# Editing a nanobody against a bacterial DNA-binding protein

An aspartate at the very tip of the chain completes an acidic tail on this target, a bacterial DNA-binding protein. The site combines that tail with a helical surface rich in arginine and the loop that begins the chain.

Target sequence: MKTHTSLRQRFGARVRQLRKEKTDLSQEAFADKVGFARSYFGRVETGKANPSLDAIQTIAEGLGVEVSALFEDDD

Starting nanobody: EVQLVESGGGLVQPGGSLRLSCAASGFSIGDYIYIGWVRRAPGKGEELVARINPAKGRTYYADSVKGRFTISADISKNTAYLQMNSLRVEDTAVYYCARGFVATDDVSLYDIWGQGTLVTVSS

Predicted structure:
């Protein structure tokens, strides 16, 4: 029941964490860099979007990380 | 509706103890999430003092509270706790619990916050 929402929230939080760690870019500047609409990327980071595998790959490339890093936790 | 509600704050003398509770509703703390305790003292910014992933039992403490504070969770009651021992005047703050989805000290990555409970440590 909640699994899709929870995964989107975990993924979005991880993307935001890595953007802040790996880049100096704001949410909007990162969206511009990788070619996403700013509102779409905002929804990705807040867990309100369901990004495709292609979108996930684009995010990883923009962050300079492997796709697997988007699904890890630093604890 | 997703909610966090803190309780257990109050006035205590230096060296005393308090136990704060953070009751969650609208989601299970047993999911892979973090519950954090953040304090805001006058003249200071927000400080994450402890966090727990109840599903994994993993905990983290800020250096300022290590050895004095213990975070715990009871998944069956959907509640997290902060046991605060050896309290100091410097621990005086409003204490908030907050939900996050990654292991982090960055309070902007916590999406749901309680209303806060005041802890005053004074002679």
């Amino acid at each position: 029941m909640k699994t899709h929402t929870s995964l989107r929230q975990r993924f979005g939080a991880r993307v935001r964490q890595l953007r802040k760690e790996k880049t100096d870019l704001s949410q909007e500047a990162f969206a511009d860099k990788v070619g996403f609409a700013r509102s779409y990327f905002g929804r990705v980071e807040t867990g309100k979007a369901n990004p495709s595998l292609d979108a996930i790959q684009t995010i990883a490339e923009g962050l300079g990380v492997e796709v697997s890093a988007l699904f890890e936790d630093d604890d | 509706e997703v909610q966090l509600v803190e309780s257990g704050g109050g006035l205590v003398q230096p060296g005393g103890s308090l136990r704060l509770s953070c009751a969650a509703s609208g989601f299970s703390i047993g999911d892979y999430i973090y519950i954090g305790w953040v304090r805001r003292a006058p003249g200071k910014g927000e400080e994450l003092v402890a966090r727990i992933n109840p599903a994994k039992g993993r905990t983290y403490y800020a250096d300022s509270v290590k050895g004095r504070f213990t975070i715990s969770a009871d998944i069956s009651k959907n509640t997290a706790y902060l046991q605060m021992n050896s309290l100091r005047v410097e621990d005086t703050a409003v204490y908030y619990c907050a939900r996050g989805f990654v292991a982090t000290d960055d309070v902007s990555l916590y999406d749901i916050w309680g209303q806060g409970t005041l802890v005053t440590v004074s002679s």

All structures and binding outcomes here come from computation, not from experiment. Numbering is sequential along each chain, and each trial edits the incumbent, the best design so far.

At the start, the binder's CDR3 loop lays F101, V102 and L109 against the target helix, while its D106 and S108 meet target K20. Binder Y32 and Y34 in CDR1, R58 in CDR2 and A103 in CDR3 engage the target's tail, D73 to D75.

## Trial 1: N53G, L109Y, D111G

Is there any binding benefit from N53G, L109Y and D111G?

Prediction: None; together they are a severe liability.

In the incumbent, L109 rests against target R16 and Q17, while binder N53 and D111 only graze target D75 and Q9, respectively. The variant cannot be placed reliably. Tyrosine may crowd the helix, or the glycines may loosen their loops.

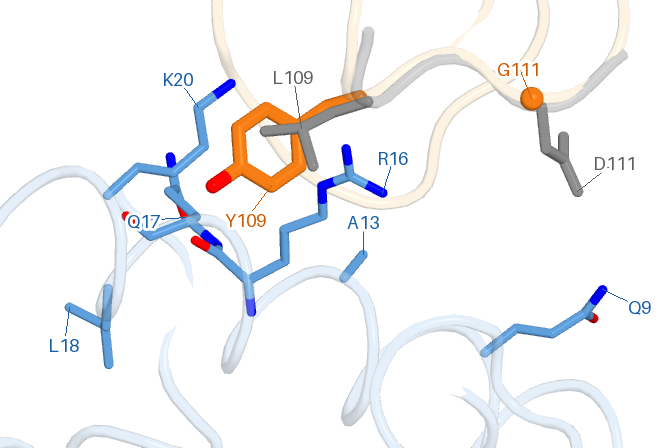
L109Y and D111G overlaid on the earlier pose near target Q9, R16, Q17 and K20, with old side chains gray, new ones orange and target residues blue. Here and below, any dashes link polar atoms that lie close in one sampled model; only those that persist from model to model count as bonds in the text.

## Trial 2: A103N

What does A103N do to binding?

Prediction: It impairs binding.

Asparagine keeps the backbone hydrogen bond to target Q17 and bonds to target D74 and D75. However, binder residues 103 and Y32 lose their bonds to target D73, and binder Y34 lets go of target D75. The larger side chain seems to unsettle the tail.

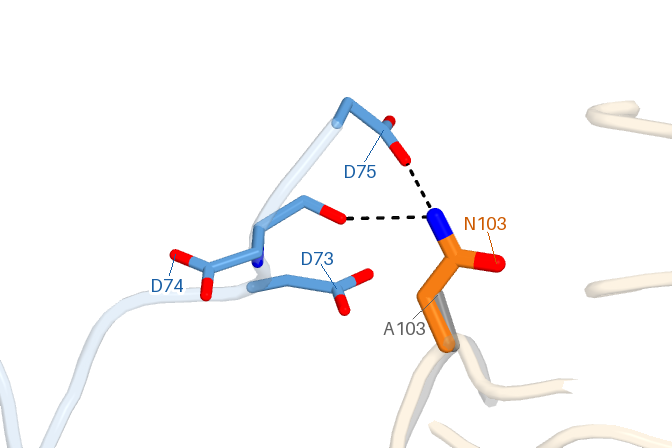
A103N beside target D73, D74 and D75.

## Trial 3: G26Q, Y32H, Y34R

Do G26Q, Y32H and Y34R improve affinity?

Prediction: Yes, affinity improves, and this variant becomes the incumbent.

Where glycine had no stable contact, Q26 hydrogen-bonds through its backbone to target T3. Binder H32 still leans on target R10, though it and binder A103 lose their bonds to target D73. R34 replaces tyrosine's hydrogen bonds and packing with salt bridges to target D73 and D75, and binder K56 also pairs with D73. Positive charge plausibly suits the acidic tail, but the edits share the credit.

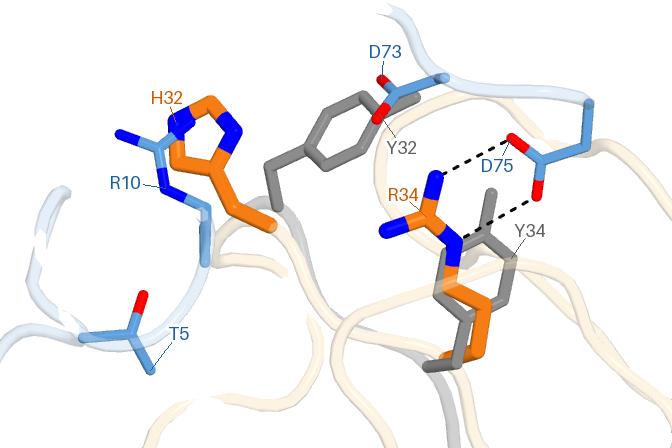
Y34R and Y32H with target T5, R10, D73 and D75.

## Trial 4: L109D

Does L109D bring stronger binding than the incumbent's?

Prediction: No, binding weakens.

Aspartate trades leucine's packing against target R16 and Q17 for salt bridges to target R16 and K20, and binder S108 loses its bond to that lysine. Arginine and glutamine have nonpolar stems, and covering them may be worth more than pairing exposed charges.

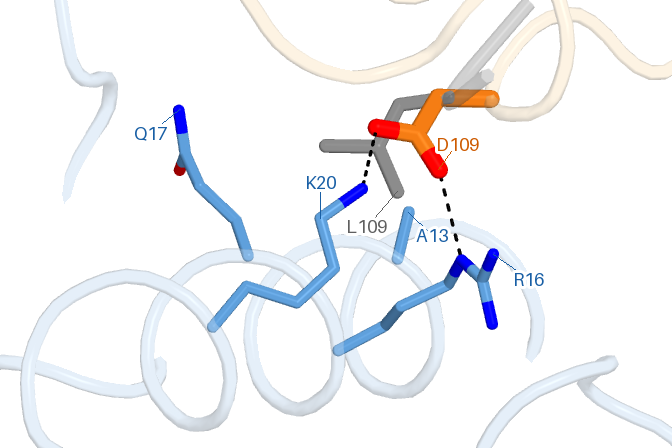
L109D with target A13, R16, Q17 and K20.

## Trial 5: L109V

Is the L109V variant a stronger binder than the incumbent, or a weaker one?

Prediction: A much weaker one.

No dependable pose emerges. Valine is nonpolar too, but it is shorter and branches closer to the backbone, so contact with target R16 and Q17 may depend on leucine's reach and shape.

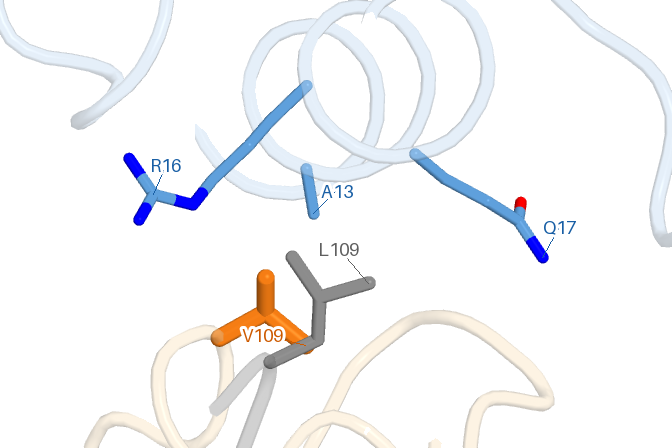
L109V with target A13, R16 and Q17.

## Trial 6: R99K, F101L

Does binding benefit from R99K and F101L?

Prediction: Yes, it benefits, and both edits carry forward.

Binder R99 only brushes target Q9, and K99 has no lasting contact. L101 keeps phenylalanine's packing against target T5, Q9 and A13 but gives up target R10. Leucine may fit more comfortably, although the contacts show no obvious gain and neither edit is tested alone.

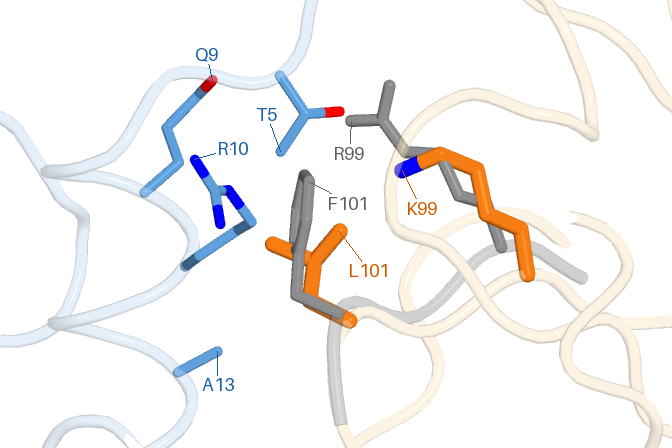
F101L and R99K with target T5, Q9, R10 and A13.

## Trial 7: Q26G, R34Y, N53R

How do Q26G, R34Y and N53R affect binding?

Prediction: They impair it greatly.

Glycine drops Q26's contacts with target M1 and T3. Y34 lies against target D75 without arginine's salt bridges, while R53 exchanges asparagine's hold on D75 for a salt bridge to target D73. That bridge and new hydrogen bonds from binder H32 apparently cannot offset the losses.

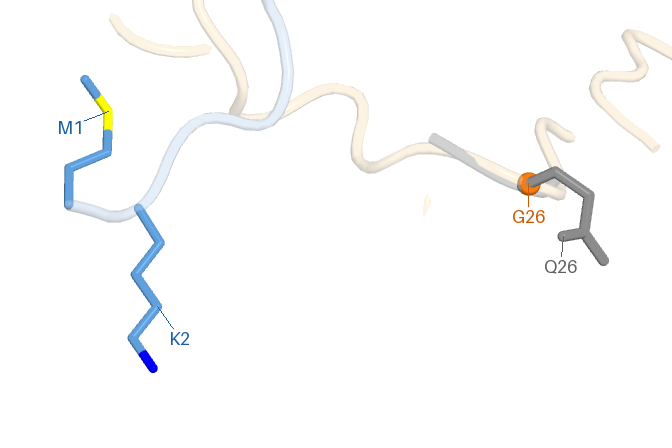
Q26G with target M1 and K2.

## Trial 8: Q26G, H32Y, N53K

Is affinity improved by Q26G, H32Y and N53K?

Prediction: No, it drops sharply.

Binder G26 only skims target T3, while Y32 rests on target R10 as histidine does. K53 leaves target D75 for a salt bridge to target D73, but binder K56 loses its own bridge there, and binder R58 comes off D75. The new lysine seems merely to replace an existing partner.

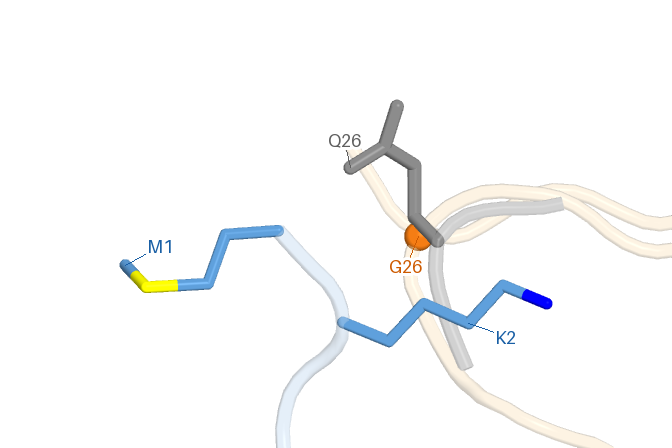
Q26G near target M1 and K2.

## Trial 9: Q26G, N53K, K99R

Do Q26G, N53K and K99R strengthen binding over the incumbent's?

Prediction: No, binding weakens.

G26 keeps a backbone bond to target T3 but loses target M1, and R99 scarcely reaches target T5. K53 bridges target D73 and D75, again with tail contacts lost from binder K56 and R58. The cost cannot be assigned to one edit.

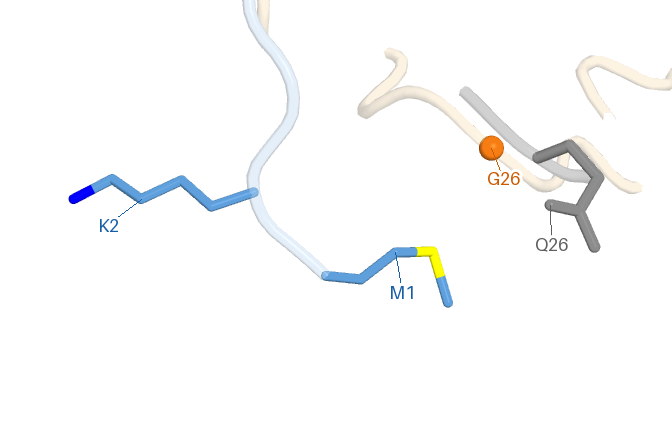
Q26G alongside target M1 and K2.

## Trial 10: L101K

Does L101K make a stronger binder or a weaker one?

Prediction: A far weaker one.

Leucine sits against target T5, Q9 and A13, whereas the lysine variant finds no convincing placement. Burying a positive charge beside an arginine-rich helix is probably costly.

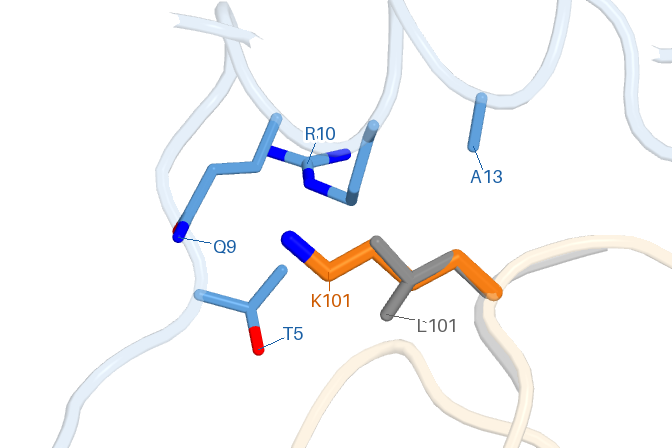
L101K overlaid on the earlier pose, with target T5, Q9, R10 and A13.

## Trial 11: L109N

Any binding benefit from L109N?

Prediction: None; it is a liability.

Leucine's packing gives way to glancing contact with target R16, Q17 and K20, and binder D106 loses its salt bridge to that lysine. Like aspartate, asparagine resembles leucine in outline but is polar, suggesting that nonpolar surface matters here as well as shape.

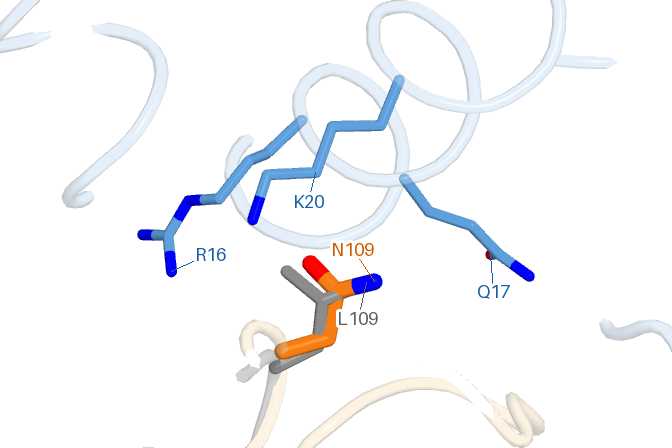
L109N with target R16, Q17 and K20.

## Trial 12: F27Q, R34K, N53Y

What do F27Q, R34K and N53Y do to binding?

Prediction: They impair it severely.

Binder position 27 hardly meets the target either way, so phenylalanine may serve to support CDR1 itself. K34 bridges target D73 but not D75, and Y53 also shifts from D75 to D73. Binder R51 picks up target D75, yet binder Q26, K56 and R58 all lose contacts. Any of these changes could contribute.

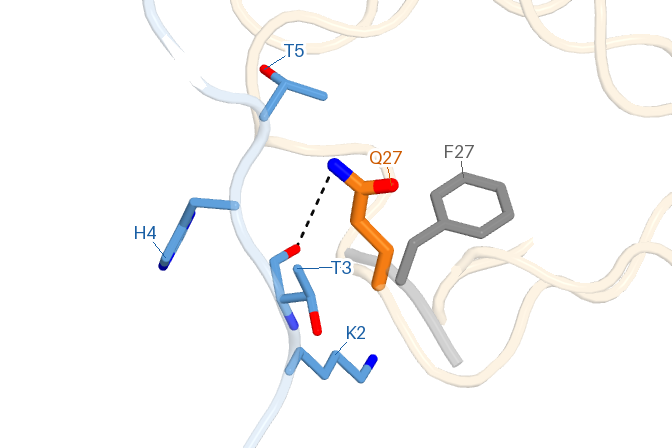
F27Q with target K2, T3, H4 and T5.

## Trial 13: V102I, T104V

Do V102I and T104V raise affinity?

Prediction: No, it falls steeply.

In the incumbent, V102 nestles among target A13, R14 and Q17, and binder T104 just grazes that glutamine. The variant has no trustworthy pose. Isoleucine may overfill the space, or losing threonine's hydroxyl may alter the loop.

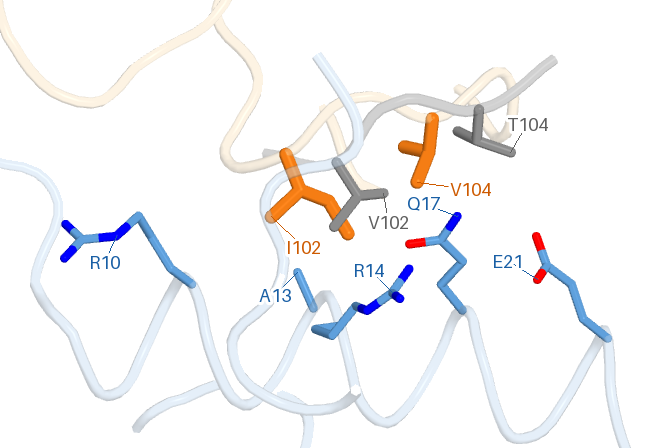
V102I and T104V with target R10, A13, R14, Q17 and E21.

## Trial 14: A103D, S108N

Does stronger binding result from A103D and S108N?

Prediction: No, binding becomes much weaker.

Binder A103 lies against target D74 and D75, and binder S108 bonds to target K20. The variant's placement is too uncertain to show new contacts. Repulsion between aspartate and the acidic tail is plausible, though S108N may also contribute.

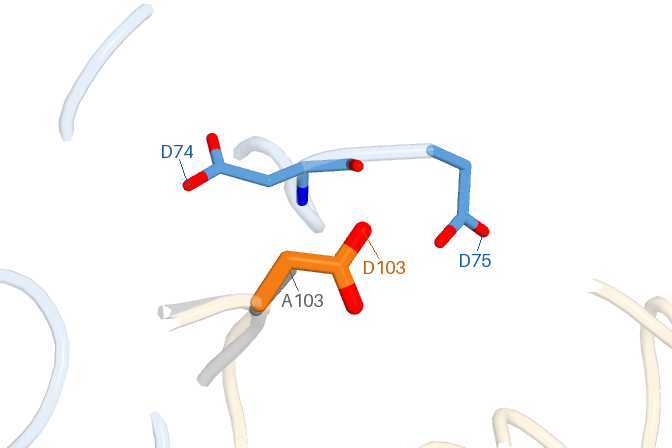
A103D with target D74 and D75.

## Trial 15: G30D

Is the G30D variant a stronger or a weaker binder than the incumbent?

Prediction: A stronger one, and it becomes the incumbent.

Neither glycine nor aspartate holds a steady contact, but neighboring binder D31 gains a backbone hydrogen bond to target T5. The effect is presumably indirect, perhaps because replacing a flexible glycine steadies CDR1.

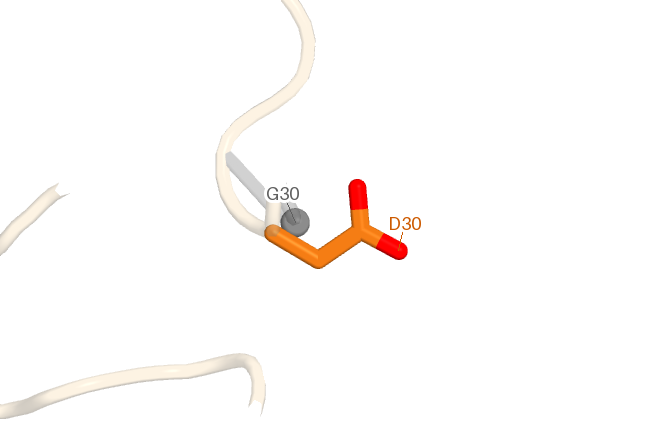
G30D, with no target residue near enough to draw.

## Trial 16: Q26G, N53K, K99R

With D30 in place, is there any binding benefit from Q26G, N53K and K99R?

Prediction: None; the combination is again a liability.

G26 loses the bonds to target T3, and R99 makes only faint contact. K53 bridges target D73 and D75 while binder K56 loses its bridge. Binder S28, D30 and D31 find new contacts at target T3 and H4, but D31's backbone bond to target T5 goes. The rearrangement apparently fails to compensate.

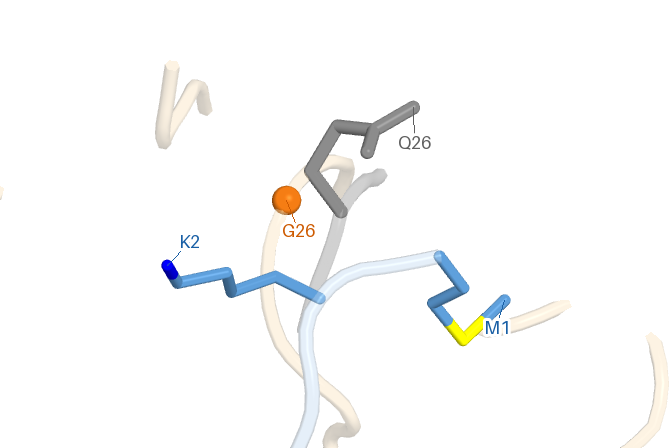
Q26G beside target M1 and K2.

## Trial 17: A103R

How does A103R change binding?

Prediction: It impairs binding greatly.

Arginine keeps the backbone bond to target Q17 and adds salt bridges to target E21 and D74, while binder V102 loses its packing against target R14. These contacts do not readily explain so large a drop. Together with A103N, the result suggests that this position needs a small side chain.

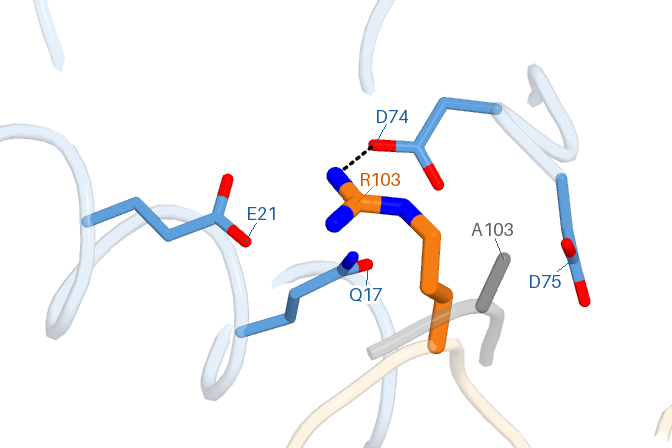
A103R with target Q17, E21, D74 and D75.

## Trial 18: Q26G, R34Y

Do Q26G and R34Y improve affinity?

Prediction: No, it drops a long way.

G26 gives up the bonds to target T3, and Y34 offers packing and a hydrogen bond at target D73 in place of salt bridges. Binder R51 and R58 gain contacts with target D75 as binder N53 leaves it, and binder D31 loses its backbone bond to target T5. Position 53 is unedited, so the Q26 and R34 pair appears to matter in its own right.

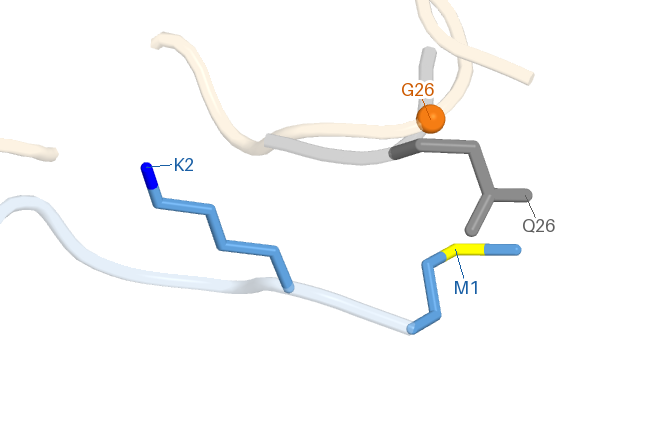
Q26G shown with target M1 and K2.

## The resulting design

The overall best is the design from trial 15, carrying G26Q, G30D, Y32H, Y34R, R99K and F101L. It is predicted to bind far better than the start, with a confidently modelled interface.

Final sequence: EVQLVESGGGLVQPGGSLRLSCAASQFSIDDHIRIGWVRRAPGKGEELVARINPAKGRTYYADSVKGRFTISADISKNTAYLQMNSLRVEDTAVYYCAKGLVATDDVSLYDIWGQGTLVTVSS

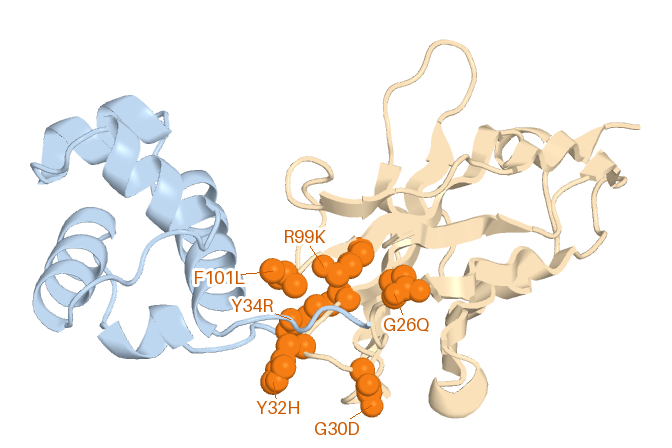
The final complex, with the target pale blue, the binder pale orange and side chains that differ from the start as orange spheres.

## What this target wants

Along the target helix, the predictions favor closely fitted nonpolar side chains on the binder: leucine at 101 and 109, with valine retained at 102. Binder D106 and S108 supply polar partners for target K20, and binder position 103, between helix and tail, does best as a small alanine.

At the acidic tail, the favored binder combines positive R34 and K56 with neutral N53 and packing from R58. Toward the start of the target chain, binder Q26 and D31 bond through their backbones to target T3 and T5, with binder D30 apparently helping indirectly and H32 resting on target R10. The preferences at binder positions 26, 32, 34, 53 and 102 rest on combined edits and are less certain.

The predictions argue against lysine at 101, larger residues at 103, shorter or polar residues at 109, and combinations that restore glycine at 26. They also discourage adding a salt bridge at the expense of existing packing or another charge pair.